Fitting a nanobody to a Stenotrophomonas XVIPCD domain

A mostly helical protein surface that mixes greasy side chains with polar and charged ones poses a chemical problem: a binder must cover the nonpolar parts without stranding polar groups that water would otherwise satisfy. Here that surface belongs to an X-Tfes XVIPCD domain-containing protein from Stenotrophomonas, and the binder is a nanobody. All structures and binding outcomes below are computed predictions, and none has been measured.

The target sequence is: MMDQVSRGVASLDAAHGRTPDETSERMCGSLFCLAKENGLSRVDHVLLSQANEQGHAGTNVFVVQGDPSDPAHLRASMPTAVAAQTPVSESMEQAQQISQSQQQVAVQEQSQVQEQQAVVQRMG

The starting nanobody is: QVQLQESGGGLVQPGGSLRLSCAASGTPFPFLNSGWYRQAPGKERELVASISLFNLTKYAESVEGRFTISRDNVKNTLYLQMNSLKPEDTAMYYCRDDVFGSWGQGTQVTVSS

The two are predicted to dock like this:
């Protein structure tokens, strides 16, 4: 996932005549965390929002799983300024917390199955 | 907790080569931003080489052209290829994962005739 995010961020940099820098690294960390929080298993595109009457182009940044023209695609967004400013270490700490929470839920579900099996055996 | 373990150090003659390896455990994404550092006796630890998320590398002036940093995301390993070694390269070498702030225990490199 991170390789896909970094490729997408590098593509945005190139489209704007920029080389990757520390801001680009912060973007990678933030978008990796965003994708994990929103249940993406891969990132196929990294896109900026288009201009509208309320904001300039690039106000938000998107991670996309699937073809954007496919109504079944997955996407999530966050403000570009936040993504660009959040330290990589903070983003990776959040990603670890998401993984730990997912592991804790799996353990709890496993314990509930074991308790249900024990009750069935006792009744049987 | 991210744990790092260096290997590949040793005694070598001037002009020789060594390849250092750093193996990581405790995370699925080690070495996003990472580097090799060294510390000679009585001196401060200094950066030798770094590699970024975008595979951009940076080297200390004293090792540029002789040392090469790389990583293998399949093996979760960071490398330092050290060529044309000189006595002034003698030091304890440490790998670091900059994202997690983790250090290895170090591997000794000694360049002596």
């Amino acid at each position: 996932m991170m390789d896909q995010v970094s490729r997408g961020v590098a593509s945005l940099d190139a489209a704007h005549g920029r080389t990757p820098d520390e801001t680009s690294e912060r973007m990678c960390g933030s978008l990796f965390c965003l994708a994990k929080e929103n249940g993406l298993s891969r990132v196929d595109h990294v896109l900026l929002s288009q201009a509208n009457e309320q904001g300039h182009a690039g106000t938000n940044v998107f991670v996309v799983q699937g073809d954007p023209s496919d109504p079944a695609h997955l996407r999530a967004s966050m403000p570009t300024a936040v993504a660009a400013q959040t330290p990589v270490s903070e983003s990776m700490e959040q990603a670890q917390q998401i993984s730990q929470s997912q592991q804790q839920v799996a353990v709890q579900e496993q314990s509930q199955v074991q308790e249900q099996q024990a009750v069935v055996q006792r009744m049987g | 907790q991210v744990q790092l373990q260096e290997s590949g150090g040793g005694l070598v003659q001037p002009g020789g080569s060594l390849r250092l390896s750093c193996a990581a455990s405790g995370t699925p994404f080690p070495f996003l931003n990472s580097g090799w550092y060294r510390q000679a006796p009585g001196k401060e630890r200094e950066l030798v080489a770094s590699i970024s998320l975008f595979n951009l590398t940076k080297y200390a002036e004293s090792v540029e052209g002789r040392f090469t940093i790389s990583r293998d995301n399949v093996k979760n390993t960071l490398y330092l290829q050290m060529n044309s070694l000189k006595p002034e390269d003698t030091a304890m070498y440490y790998c670091r994962d900059d994202v997690f702030g983790s250090w290895g225990q170090g591997t000794q490199v000694t360049v002596s005739s």

Residues are numbered sequentially along each chain, without an antibody numbering scheme. At the start, the binder's CDR1 loop sets Phe29 against target Phe32, Leu32 against target Met2 and Met92, and Asn33 in a hydrogen bond with target Glu25. Leu53 and Phe54 of CDR2 lie around target Cys28, while Val99 of CDR3 meets target Val88 and Met92. Each variant is made from the running best and compared with it.

1. Q: Binder Pro28, in CDR1, has no lasting contact with the target. What does glutamine in place of Pro28 do? A: The variant is expected to be a stronger binder and becomes the running best. Gln28 rests against target Gln96 and hydrogen-bonds to it through its own backbone. Removing proline's ring frees a backbone NH and loosens the loop, which may let it settle against this polar part of the helix.

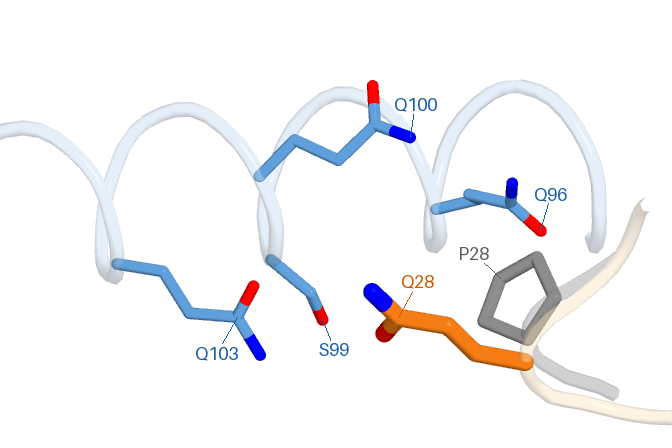
Glutamine in place of Pro28 near target Gln96, Ser99, Gln100 and Gln103, with the old binder laid onto the new pose (old side chain gray, new one orange, target blue). Here and below, any dashes link polar atoms that lie close in one sampled model; the discussion ignores those that don't recur across predictions.

2. Q: Binder Val99 now sits against target Val88 and Ser89. How does phenylalanine in place of Val99 fare? A: A weaker binder is expected, so valine stays. No reliable binding arrangement emerges, leaving no new contacts to read. The ring may be too bulky for the space valine fills.

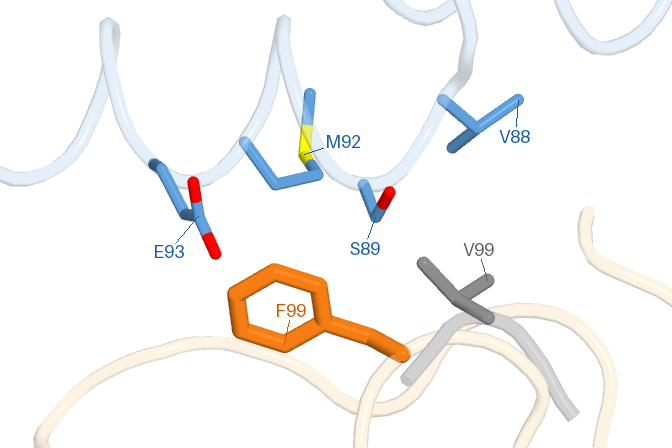
Phenylalanine in place of Val99 near target Val88, Ser89, Met92 and Glu93, with the variant laid onto the earlier pose.

3. Q: Binder Phe54 nestles among target Ser6, Val9, Ala10, Pro20, Ser24, Glu25 and Cys28. What follows from aspartate in place of Phe54? A: This variant is expected to be a much weaker binder and is dropped. Its position on the target is uncertain. Aspartate probably gives up the ring's packing while bringing a negative charge into a largely nonpolar pocket beside target Glu25.

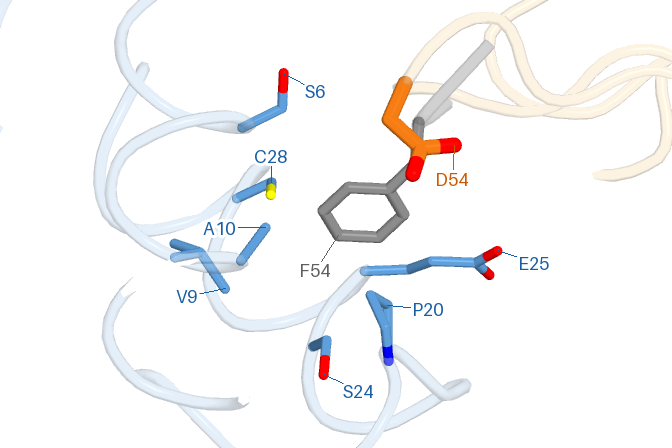
Aspartate in place of Phe54 near target Val9, Pro20, Glu25 and Cys28, with the variant laid onto the earlier pose.

4. Q: Binder Asp98, in CDR3, makes no steady contact with the target. What is the effect of arginine in place of Asp98? A: The result is expected to be a stronger binder, and Arg98 is carried forward. Arginine makes no steady contact either, but binder Asn33 now packs against target Glu25, and the backbone of binder Leu53 hydrogen-bonds to that same glutamate. The charge reversal may ease the approach to this acidic region, though the contacts do not establish the cause.

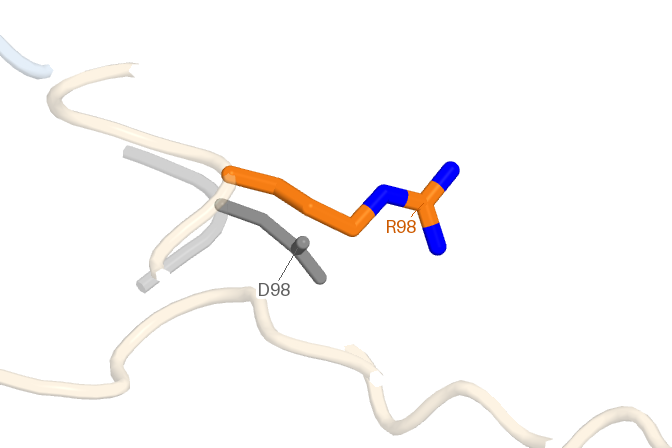
Arginine in place of Asp98, with no target residue close enough to be drawn.

5. Q: Binder Phe54 still occupies the pocket around target Val9, Pro20 and Cys28. What happens with tyrosine in place of Phe54? A: The variant is expected to be a much weaker binder, and phenylalanine is kept. No dependable pose is found. Tyrosine adds only a hydroxyl, so the pocket may lack either room or a hydrogen-bond partner for it.

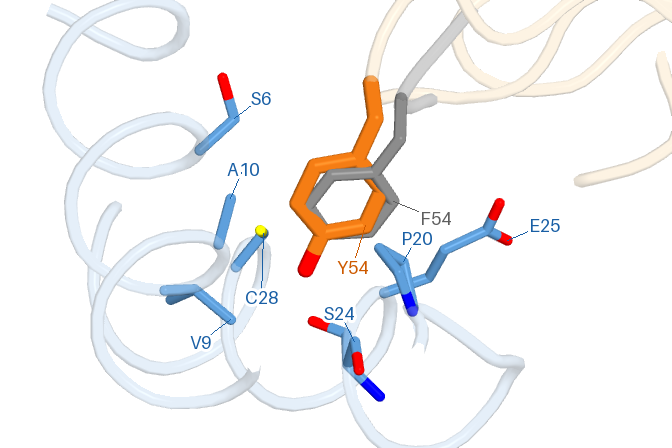
Tyrosine in place of Phe54, with target Ser6, Val9, Ala10, Pro20, Ser24, Glu25 and Cys28.

6. Q: With Arg98 beside it, binder Val99 still touches target Val88 and Ser89. How does phenylalanine in place of Val99 fare in this setting? A: A much weaker binder is expected, and the mutation is discarded. Phe99 reaches target Val88 and Met92, binder Leu53 meets target Ser6, and binder Arg98 forms salt bridges with target Glu22 and Glu25. However, binder Gln28 and Phe29 both lose target Gln96. The ring seems to shift the nanobody, costing CDR1 more than the salt bridges repay.

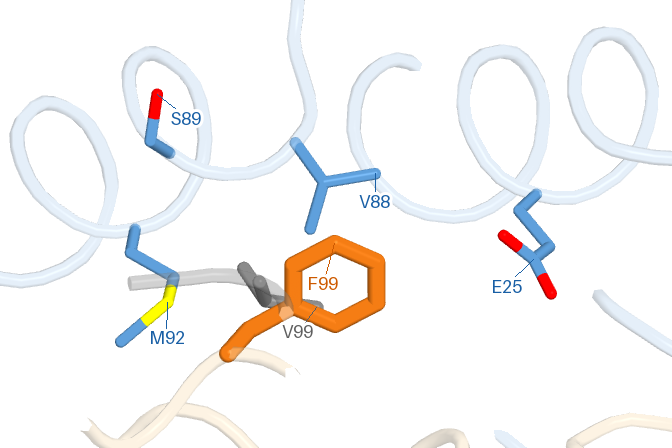
Phenylalanine in place of Val99, with target Glu25, Val88, Ser89 and Met92.

7. Q: Binder Thr27 hydrogen-bonds to target Gln96, binder Leu56 grazes target Thr19 and Pro20, and binder Val99 lies on target Val88 and Ser89. What comes of alanine in place of Thr27, isoleucine in place of Leu56 and isoleucine in place of Val99? A: Together they are expected to make a weaker binder, and none is kept. Ile99 retains valine's partners and Ile56 brushes target Pro20, but Ala27 has no steady contact. Binder Gln28 also loses target Gln96, and binder Phe29 trades target Met92 for Met2. A loosened CDR1 is a plausible cause, although no mutation is isolated here.

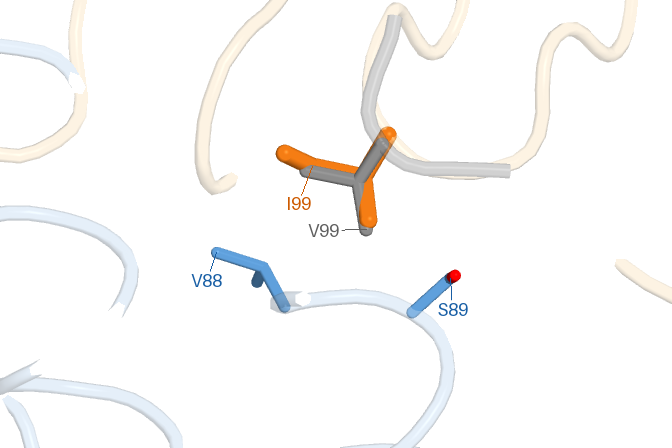
Isoleucine in place of Val99, with target Val88 and Ser89.

8. Q: Binder Phe29 contacts target Phe32, Met92, Ala95 and Gln96, binder Ser52 skims target Glu25, and binder Phe54 fills its pocket. What about methionine in place of Phe29, alanine in place of Ser52 and histidine in place of Phe54? A: The combination is expected to be a much weaker binder and is set aside. It has no trustworthy pose. Polar histidine may suit the pocket poorly, but either of the other mutations could share the blame.

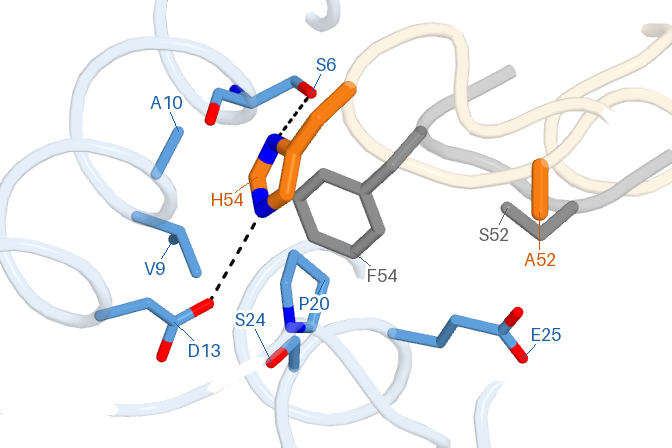
Histidine in place of Phe54 and alanine in place of Ser52, with target residues including Val9, Asp13, Pro20 and Glu25.

9. Q: Binder Phe100, in CDR3, leans on target Ser89. What does tyrosine in place of Phe100 do? A: The variant is expected to be a comparable binder, and the running best stands. Tyr100 keeps target Ser89 and also touches target Met92, without evident benefit. This position is probably open enough to accommodate a hydroxyl.

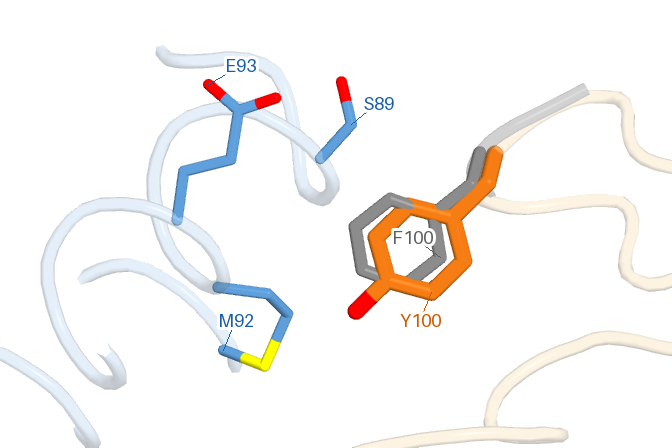
Tyrosine in place of Phe100, with target Ser89, Met92 and Glu93.

10. Q: Binder Gln28 has packing and a backbone hydrogen bond with target Gln96. What results from isoleucine in place of Gln28? A: It is expected to be a much weaker binder, so glutamine remains. Ile28 touches target Ser99 instead, and binder Phe29 loses target Gln96 as well. Isoleucine also has a backbone NH, so escaping proline is apparently not enough. Its branched, nonpolar side chain may hold the loop differently against this polar stretch.

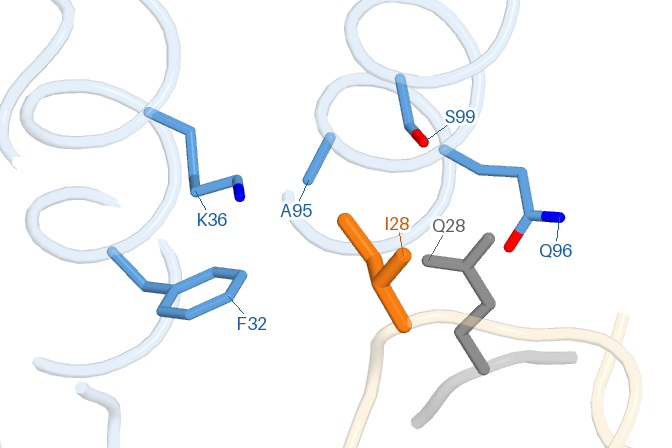
Isoleucine in place of Gln28, with target Phe32, Lys36, Ala95, Gln96 and Ser99.

11. Q: Binder Thr27 hydrogen-bonds to target Gln96, binder Phe29 covers target Phe32, Met92, Ala95 and Gln96, and binder Ser34 has no steady contact. What follows from histidine in place of Thr27, tyrosine in place of Phe29 and alanine in place of Ser34? A: A stronger binder is expected, and all three enter the running best. His27 lies against target Met92 and Gln96, Tyr29 holds target Phe32, Met92 and Ala95, and Ala34 makes no lasting contact. The two rings may cover this patch better, but the credit cannot be assigned to any one mutation.

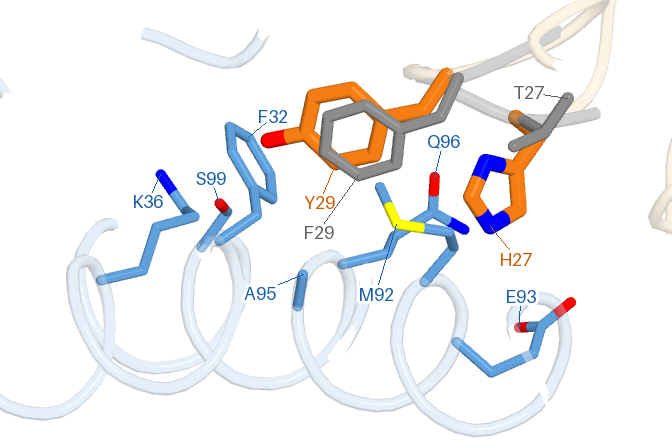
Tyrosine in place of Phe29 and histidine in place of Thr27, with target residues including Phe32, Met92, Ala95 and Gln96.

12. Q: Binder His27 and Tyr29 share target Met92 and its neighbors, while binder Phe54 sits by target Val9 and Cys28. How do lysine in place of His27, glutamate in place of Tyr29 and aspartate in place of Phe54 fare? A: The variant is expected to be a much weaker binder and is not retained. It docks differently. Lys27 forms a salt bridge with target Glu25, while Glu29 forms one with target Arg26, packs on target Val88 and hydrogen-bonds to its backbone. Asp54 moves to target Phe32 and Ala95, pairing with target Lys36. These exposed charge pairs probably cannot replace the lost ring packing.

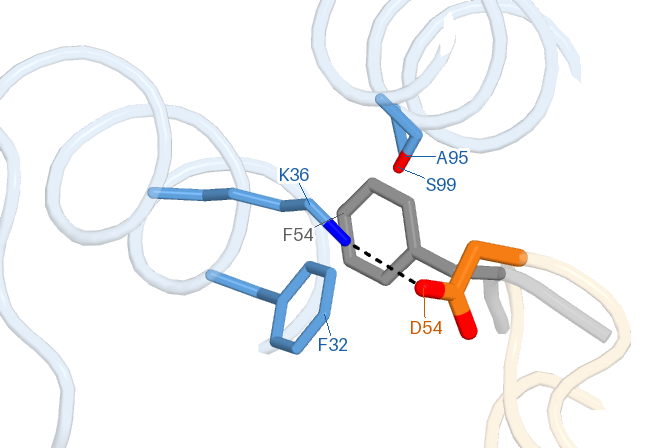
Aspartate in place of Phe54 near target Phe32, Lys36, Ala95 and Ser99, with the old binder laid onto the new pose.

13. Q: Binder Tyr29 rests on target Phe32, Met92 and Ala95. What is the effect of alanine in place of Tyr29? A: This is expected to be a weaker binder, and tyrosine stays. Ala29 only grazes target Met92. A methyl group is presumably too small to cover the nonpolar patch.

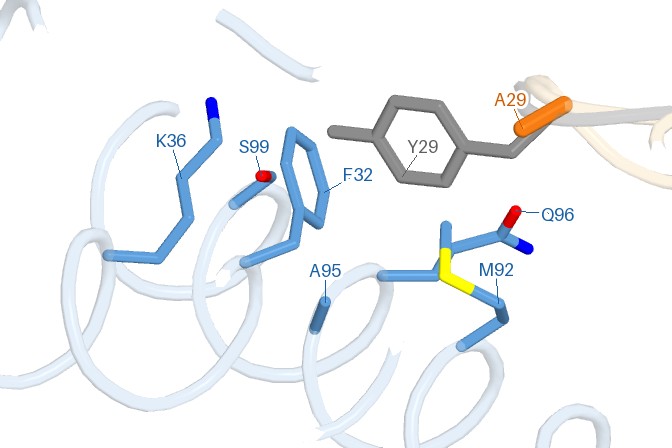
Alanine in place of Tyr29, with target residues including Phe32, Met92 and Ala95.

14. Q: Binder Val99 contacts target Val88 and Ser89. What does isoleucine in place of Val99 do on its own? A: An equivalent binder is expected, leaving the running best unchanged. Ile99 has the same partners, so one extra carbon appears to fit. This suggests that the loss in variant 7 owes more to the other mutations, although the background has since changed.

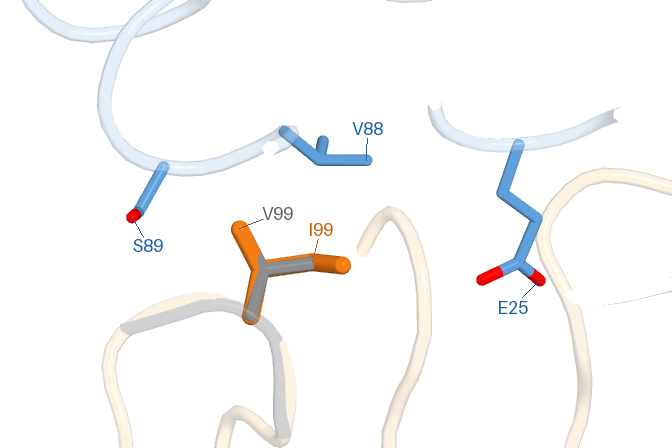
Isoleucine in place of Val99, with target Glu25, Val88 and Ser89.

15. Q: Binder Val99 remains against target Val88 and Ser89. What happens with tryptophan in place of Val99? A: The variant is expected to be a much weaker binder and is dropped. The model cannot place it with confidence. As with phenylalanine, a large rigid ring probably exceeds the available room.

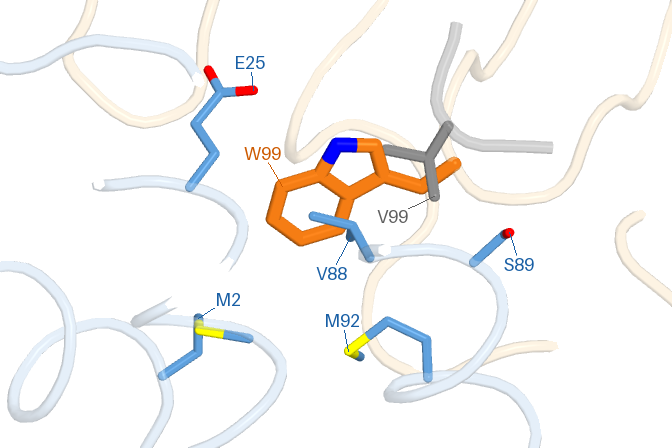
Tryptophan in place of Val99, with target Met2, Glu25, Val88, Ser89 and Met92.

16. Q: Binder Gln28 bonds through its backbone to target Gln96, binder Asn33 hydrogen-bonds to target Glu25, and binder Phe54 occupies its pocket. What comes of histidine in place of Gln28, tyrosine in place of Asn33 and threonine in place of Phe54? A: A much weaker binder is expected, and none is adopted. No convincing pose appears. Threonine likely underfills the pocket and both hydrogen bonds are put at risk, but these effects cannot be separated.

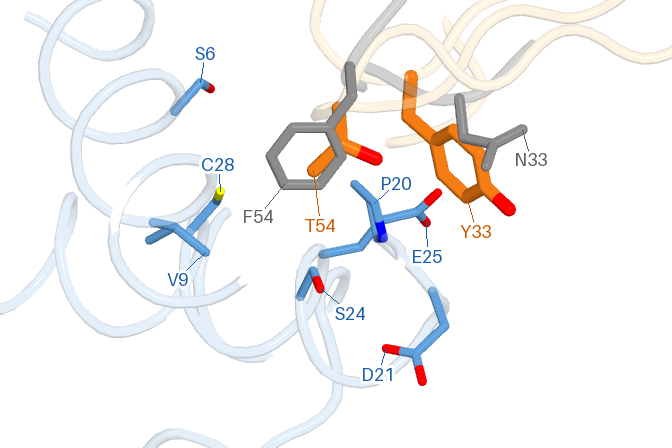
Threonine in place of Phe54 and tyrosine in place of Asn33, with target residues including Val9, Pro20, Glu25 and Cys28.

The best design overall is variant 11, which carries His27, Gln28, Tyr29, Ala34 and Arg98. It has a confidently modelled interface and is expected to be a much stronger binder than the starting nanobody.

Its sequence is: QVQLQESGGGLVQPGGSLRLSCAASGHQYPFLNAGWYRQAPGKERELVASISLFNLTKYAESVEGRFTISRDNVKNTLYLQMNSLKPEDTAMYYCRDRVFGSWGQGTQVTVSS

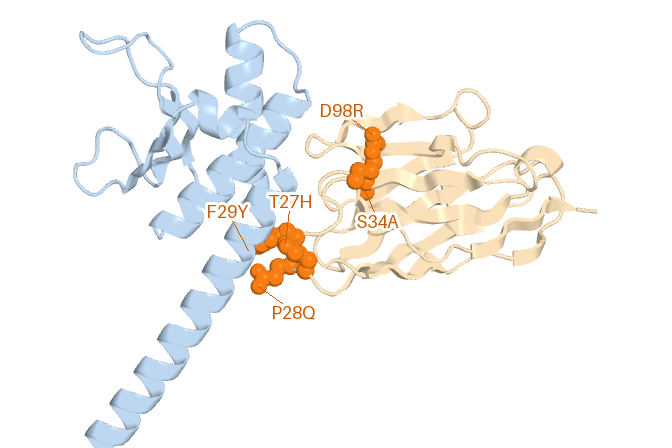
The whole final complex, with the target pale blue, the binder pale orange and the side chains that differ from the start as orange spheres.

For this target, the predictions favor phenylalanine at binder position 54, in the pocket around target Val9, Ala10, Pro20 and Cys28. Every variant that replaces it is expected to bind much more weakly, even with tyrosine. The predictions also favor an aromatic ring at binder position 29 over target Phe32, Met92 and Ala95, and glutamine at 28 beside target Gln96, with histidine at 27 supported only as part of a combination.

In the model, target Glu25 takes hydrogen bonds from binder Asn33 and the backbone of binder Leu53, and arginine is preferred to aspartate at binder position 98. Binder position 99 suits a compact aliphatic side chain, valine or isoleucine, against target Val88 and Ser89, while position 100 accepts phenylalanine or tyrosine. The predictions argue against polar groups at 54, large rings at 99, alanine at 29, isoleucine at 28, and salt bridges gained at the expense of the packing around target Met92 and Gln96.